A single tryptophan stands on a helix among charged and hydrophobic neighbours in the site considered here. It belongs to a RelE/ParE family toxin of a type II toxin-antitoxin system from the Rhizobium/Agrobacterium group, and the binder was a nanobody. All structures were predicted, and every verdict on binding came from computation on those models, not from experiment.

Target sequence: MGKTADLPAKSTGNPSSTICAAAFKPVGEYRLRPAAEQDLREIWAYGTQRWSHEQAERYLNLLFDKFEEIAAFPDSGEDVSWIKRDYRRRRVGVHMIFYRKLDLAIIDIIRVLHERMDVERQLD

Starting nanobody sequence: EVQLVESGGGLVQAGGSLRLFCAASGFTVSNYMIAWLRQAPGKRREWVALIFSSGIPIYADSVKDRFTISRDNAKNTVSLQMNSLKPEDTAIYFCARYGSARRGLWGQGTQVTVSS

Co-folded model of the target and the binder:
Amino acid sequence: MGKTADLPAKSTGNPSSTICAAAFKPVGEYRLRPAAEQDLREIWAYGTQRWSHEQAERYLNLLFDKFEEIAAFPDSGEDVSWIKRDYRRRRVGVHMIFYRKLDLAIIDIIRVLHERMDVERQLD
Amino acid sequence: EVQLVESGGGLVQAGGSLRLFCAASGFTVSNYMIAWLRQAPGKRREWVALIFSSGIPIYADSVKDRFTISRDNAKNTVSLQMNSLKPEDTAIYFCARYGSARRGLWGQGTQVTVSS
Repeated sequence: MGKTADLPAKSTGNPSSTICAAAFKPVGEYRLRPAAEQDLREIWAYGTQRWSHEQAERYLNLLFDKFEEIAAFPDSGEDVSWIKRDYRRRRVGVHMIFYRKLDLAIIDIIRVLHERMDVERQLD
Repeated sequence: EVQLVESGGGLVQAGGSLRLFCAASGFTVSNYMIAWLRQAPGKRREWVALIFSSGIPIYADSVKDRFTISRDNAKNTVSLQMNSLKPEDTAIYFCARYGSARRGLWGQGTQVTVSS
């Protein structure tokens, strides 16, 4: 699976040696594919039906926090090229975020699928 | 460069309406998810409504059917129409751009005060 974040979270934040590429990279961006947007809307609808609205909000924020982390550290996710070329994935809660790099600074969020879904049928 | 400026807040009586505006510069709003968040004194910041780049919105349950988020691509703005306002809607309202490694509050916010 992917490594820890590119910045050491240890006691100092001051690098004793050159911080990896992430410390010097431009701020990354991400885009959601239409299917990923729909995945988020379904997660929200499910969460508001089955949980408190506060819990659903926190879960949605957890997803957005993970998208931001992926955009900052695109290589941190597990390589899943055996499923589809250039795809990577990261887990968040009970979901897996599938993504690929579009270019140096933009991440394409492909799907956000429940961990128990049949991945081959859900990914294009 | 990247800026979001909130406006339209004010004092209104319960049951009234306000329309908030979020003016963006330095980027095209239709390429991003844009949200309204709010923070009342002594409370955590909470999201209120979000509009996806597709134009489809989602809402916090506390404001569903009372608030409407919309986007005007020609003016590069996102707005929040707030109807049937309640005292618990009193807060500073912020708009935020999602879609980068650092989600940020880009403005000072706009105060909405709902008196009973």

Residues are numbered sequentially along each chain, not by an antibody scheme. In the starting model, the target's tryptophan, Trp44, lay against the binder's Trp47 and Ile58. The binder's Met33, Leu50 and Tyr98 gathered around target Phe64, while CDR2 met target Glu37, Leu40 and Arg41. CDR3 formed backbone hydrogen bonds with target Gly28 and Tyr30, and its Arg103 made salt bridges to target Asp65 and Glu68.

## Design 1: position 53

With proline in place of Ser53 in CDR2, the nanobody ranked better than the starting design. The serine had hydrogen-bonded to target Glu37, which the proline only grazed. However, the binder's neighbouring Ser54 gained a backbone hydrogen bond to that glutamate, while its Asp61 lost a bond to target His53. Proline restricts the backbone, and it may have held the loop in a shape suited to Glu37. The swap was kept.

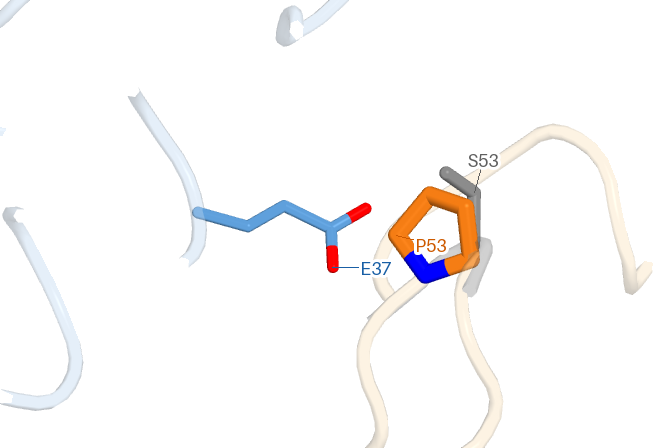
Proline in place of Ser53 beside target Glu37, with the old side chain gray, the new one orange and target residues blue. Throughout, dashed lines are the polar contacts of just the one model drawn; only those that persist from model to model count as bonds in the text.

## Design 2: position 54

Glycine in place of Ser54 sent computed binding far below that of the best design so far. The serine had bonded to target Glu37 through both side chain and backbone, whereas the variant could not be placed on the target with confidence. Glycine removes the hydroxyl and loosens the chain, and either change could have undermined the hold on the carboxylate. Serine stayed.

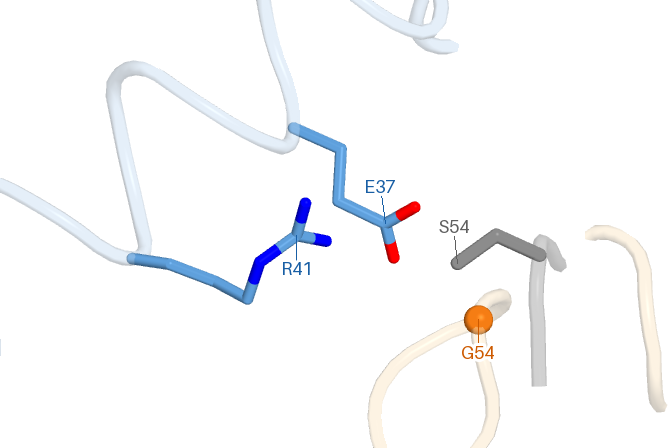
Glycine in place of Ser54, with target Glu37 and Arg41.

## Design 3: position 104

Alanine in place of Gly104 in CDR3 was predicted to destabilize the complex severely. Neither residue had a lasting contact with the target, but the nanobody shifted its pose and its Ala101 no longer rested against target Gly28. The contacts did not explain why one methyl group had so large an effect. The swap was dropped.

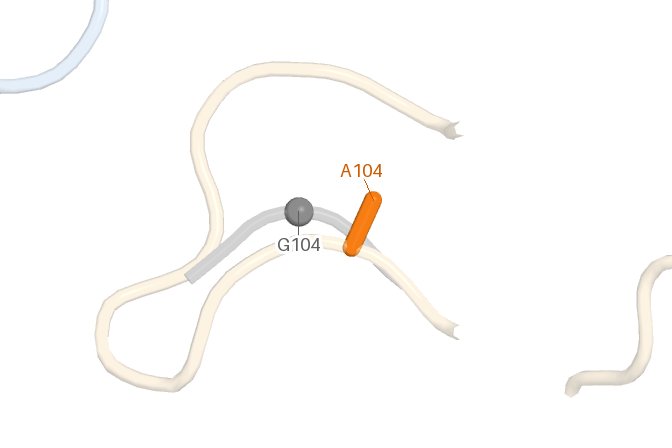
Alanine in place of Gly104, with the old binder laid onto the new pose and no target residue near enough to draw.

## Design 4: positions 50, 52, 59 and 102

This design put arginine in place of Leu50, glutamate in place of Phe52, valine in place of Tyr59 and tyrosine in place of Arg102. It ranked far worse, and no reliable pose emerged.

The binder's Leu50 had lain against target Phe64, and its Phe52 against target Leu32, Glu37, Leu40 and Arg41. Its Tyr59 and Arg102 had only brushed target Trp44 and Val27, respectively. Burying charges in a largely hydrophobic patch is costly, so the swaps at 50 and 52 were plausible causes, although none of the four was tested alone. All were discarded.

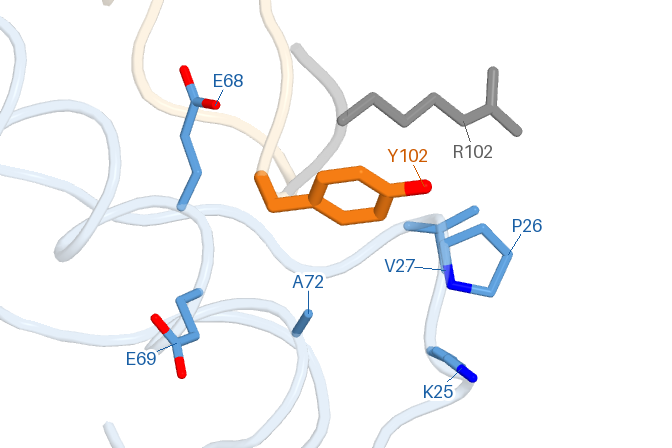
Tyrosine in place of Arg102, with the variant laid onto the earlier design's pose near target Lys25, Pro26, Val27, Glu68, Glu69 and Ala72.

## Design 5: position 104

Predicted affinity was higher with arginine in place of Gly104. Where glycine had made no consistent contact, arginine formed salt bridges with target Asp65 and Glu68. The binder's Tyr59 also regained a backbone hydrogen bond to target Trp44.

Acidic residues three apart on a helix share a face, where one guanidinium group can reach both. Since alanine had fared so badly here, the benefit probably came from arginine's charge and reach, not merely from replacing glycine. This became the best design so far, carrying Pro53 and Arg104.

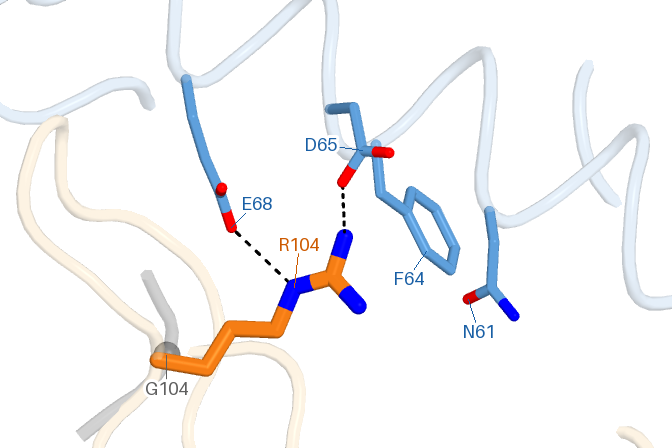
Arginine in place of Gly104, with target Asn61, Phe64, Asp65 and Glu68.

## Design 6: positions 54, 57, 58 and 103

Threonine in place of Ser54, isoleucine in place of Pro57, leucine in place of Ile58 and glycine in place of Arg103 were together expected to enhance affinity.

Threonine preserved the serine's hydrogen bonds to target Glu37 and added packing against that residue and target Pro34, as its extra methyl group might allow. Leucine covered target Arg41 and Trp44 as isoleucine had, and position 57 stayed out of regular contact. The binder's Arg103 had by now lost its steady partners, with Arg104 engaging the acidic pair, and the glycine replacing it just skimmed target Glu68.

Elsewhere, the binder's Ile56 gained contact with target Glu37, its Tyr32 left target Glu29, and its Phe52 left target Leu32. No single swap could be credited with the improvement. All four were carried forward into the new best design so far.

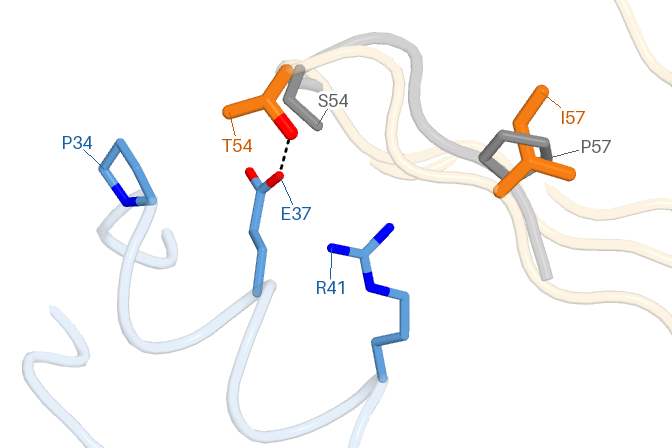
Threonine in place of Ser54 and isoleucine in place of Pro57, with target Pro34, Glu37 and Arg41.

## Design 7: position 99

Valine in place of Gly99 in CDR3 made predicted affinity much lower. The glycine had paired its backbone with that of target Tyr30, a strand residue. Valine retained this hydrogen bond and even added contact with target Glu29, so the contacts alone did not account for the loss. A branched side chain may have crowded the close approach of the two backbones or strained the loop. Glycine was retained.

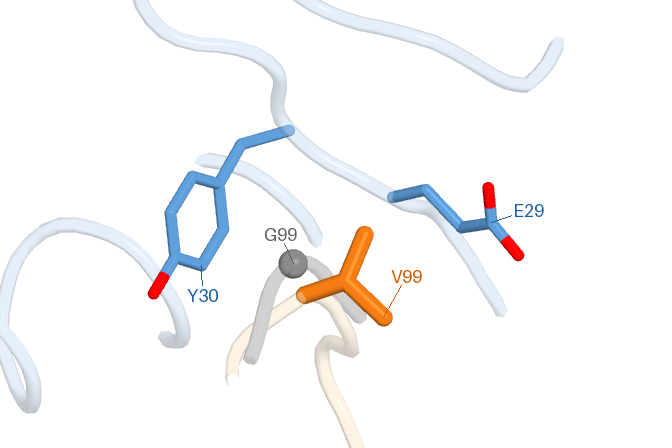
Valine in place of Gly99, with the old binder laid onto the new pose beside target Glu29 and Tyr30.

## Design 8: position 103

The design with valine in place of Gly103 ranked worse. Glycine's light touch on target Glu68 disappeared, and valine found no regular partner. The binder's Arg102 gained packing against target Ala72, and its Arg104 against target Glu68, yet these additions did not make up the difference. Valine may have restricted a bend that glycine adopted easily. The swap was not kept.

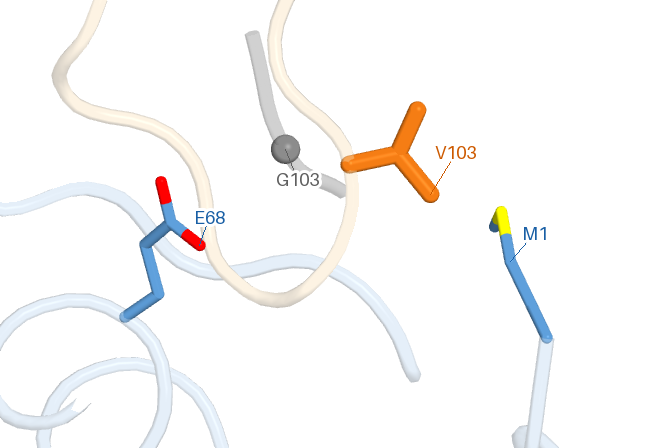
Valine in place of Gly103, with target Met1 and Glu68.

## Design 9: position 103

Computed binding went down with aspartate in place of Gly103. Like valine, it lost the marginal contact with target Glu68 and made no steady one of its own. A negative charge near the target's acidic pair could have been unfavorable, but reduced backbone freedom would explain both swaps. Glycine remained.

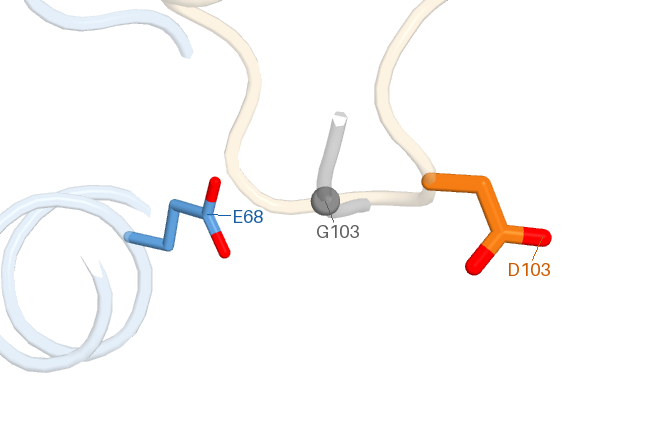
Aspartate in place of Gly103, with target Glu68.

## Design 10: position 59

Lysine in place of Tyr59 in CDR2 left predicted affinity about the same. Both residues hydrogen-bonded to target Trp44 through the backbone. Because every side chain leaves that atom arrangement largely available, exchanging an aromatic ring for a flexible cation apparently mattered little. Without a gain, the swap was not adopted.

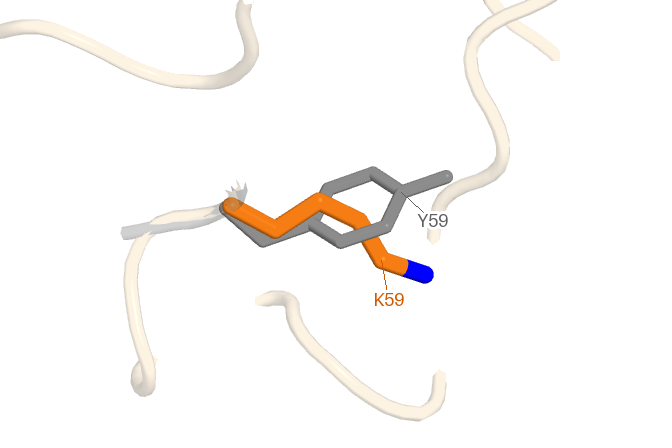
Lysine in place of Tyr59, with no target residue near enough to draw.

## Design 11: position 59

A design with glutamine in place of Tyr59 ranked level with the best design so far. The backbone hydrogen bond to target Trp44 persisted, and the neutral amide found no partner on the target. This supported the inference that the side chain contributed little to the interface. Tyrosine stayed.

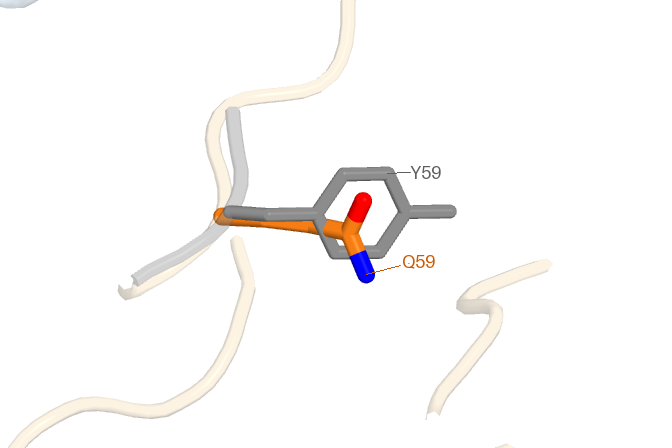
Glutamine in place of Tyr59, with no target residue close enough to appear.

## Design 12: position 99

Leucine in place of Gly99 was expected to reduce affinity sharply. It leaned against target Tyr30, but the backbone pairing with that residue was gone. The binder's Met33 also lost contact with target Leu32, and its Tyr59 lost the bond to target Trp44.

Valine had preserved the backbone pairing and leucine broke it, yet both ranked far worse. The shared problem was therefore probably a bulky side chain where only glycine's small size or flexibility fitted. The swap was rejected.

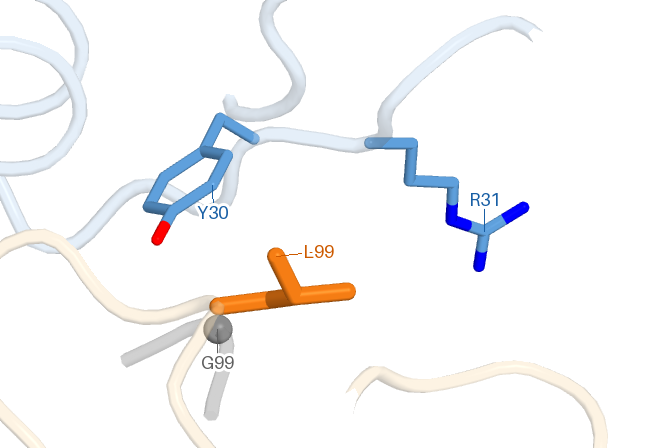
Leucine in place of Gly99, with target Tyr30 and Arg31.

## Design 13: position 59

Computed binding hardly moved with methionine in place of Tyr59. The backbone hydrogen bond to target Trp44 gave way to a faint contact, suggesting that even this bond was dispensable. Charged, polar and hydrophobic replacements had now all been tolerated here. The best design so far kept its tyrosine.

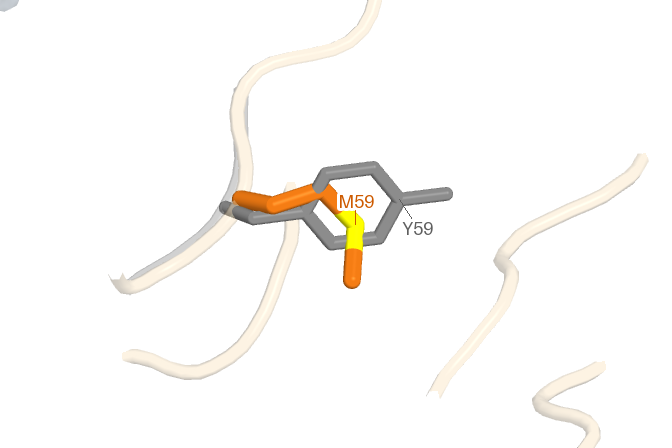
Methionine in place of Tyr59, with no target residue within drawing range.

## Design 14: position 33

Glutamate in place of Met33 in CDR1 was predicted to leave the stability of the complex essentially unchanged. Methionine had touched target Tyr30, Leu32 and Phe64. Glutamate kept the latter two and brought its charge close to the like charge of target Glu37.

Meanwhile, the binder's Tyr32 bonded to target Glu29 again and its Phe52 gained contact with target Leu32 and Phe64, although its Tyr59 lost the bond to target Trp44. The gains may have offset an otherwise awkward charge. The swap was not carried forward.

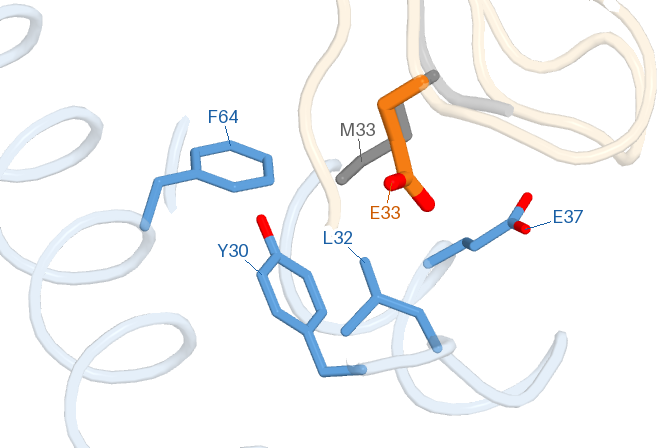
Glutamate in place of Met33, with target Tyr30, Leu32, Glu37 and Phe64.

## Design 15: position 33

With isoleucine in place of Met33, the ranking was about the same. The shorter, branched side chain still reached target Phe64 but no longer met target Tyr30 or Leu32. Those contacts therefore seemed to add little at this position. Methionine remained.

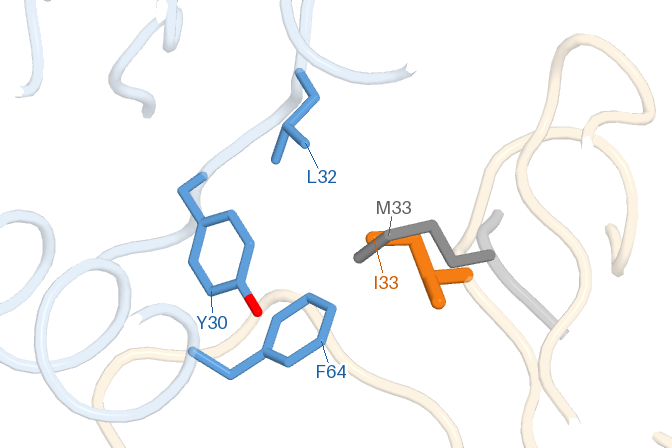
Isoleucine in place of Met33, with target Tyr30, Leu32 and Phe64.

## Design 16: position 98

Isoleucine in place of Tyr98 in CDR3 made no clear difference to predicted affinity. Both side chains lay against target Phe64, so an aliphatic group appeared able to stand in for the ring. The binder's Trp47 traded its contact with target Trp44 for packing on target Phe64 and a hydrogen bond to target Asn61, and its Tyr32 bonded to target Glu29. The swap was not adopted.

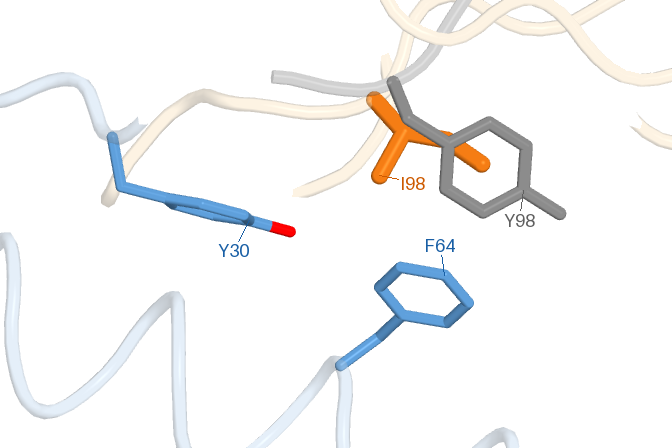
Isoleucine in place of Tyr98, with target Tyr30 and Phe64.

## Design 17: position 33

Phenylalanine in place of Met33 left computed binding about where it had been. The ring retained target Leu32 and Phe64 as partners and exchanged target Tyr30 for Glu37. The binder's Gly99 gained a further backbone hydrogen bond to target Tyr30, while its Tyr59 lost the one to target Trp44. Every residue tried at position 33 had reached target Phe64, which may explain their similar rankings. Methionine was kept.

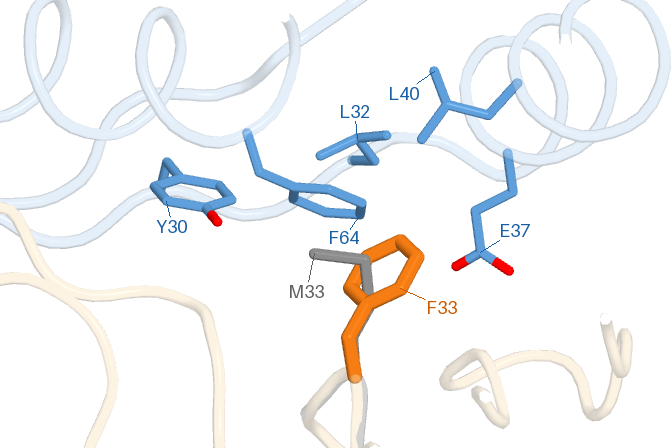
Phenylalanine in place of Met33, with target Tyr30, Leu32, Glu37, Leu40 and Phe64.

## The resulting nanobody

Design 6 was the best overall. It carried Pro53, Thr54, Ile57, Leu58, Gly103 and Arg104, ranked far better than the starting nanobody, and had a confidently predicted interface.

Final sequence: EVQLVESGGGLVQAGGSLRLFCAASGFTVSNYMIAWLRQAPGKRREWVALIFPTGIILYADSVKDRFTISRDNAKNTVSLQMNSLKPEDTAIYFCARYGSARGRLWGQGTQVTVSS

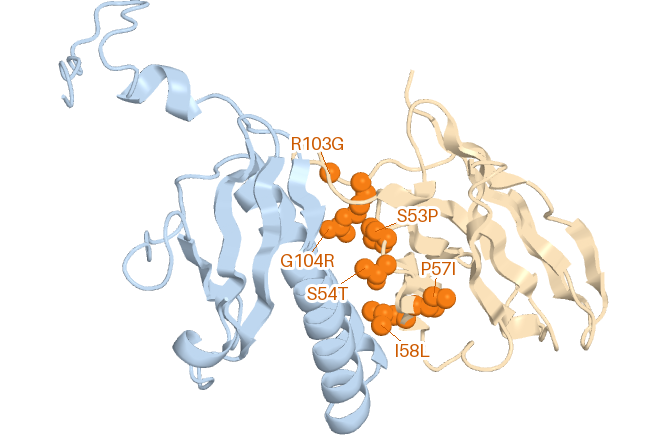
The whole final complex, with the target pale blue, the binder pale orange and the side chains that differ from the start as orange spheres.

## What the target asks of a binder

The predictions favored a hydrophobic centre with specific polar contacts around it. The binder's Met33, Leu50 and Tyr98 covered target Phe64, its Phe52 met target Glu37 and Leu40, and its Trp47 and Leu58 lay against target Trp44. Positions 33 and 98 accepted other side chains that still reached Phe64, and position 59 accepted varied chemistry, all without predicted gain.

At target Glu37, the models favored proline at binder position 53 followed by a small hydroxyl-bearing residue, serine or threonine, at 54. At target Asp65 and Glu68, they favored arginine at binder position 104, with glycine ahead of valine or aspartate at 103. Along target Gly28 and Tyr30, they favored close backbone pairing through the binder's Ala101 and Gly99.

The predictions argued most strongly against bulk at binder position 99, glycine at 54 and alanine at 104. Charges at 50 and 52 were also suspect, although that evidence came only from a combined design.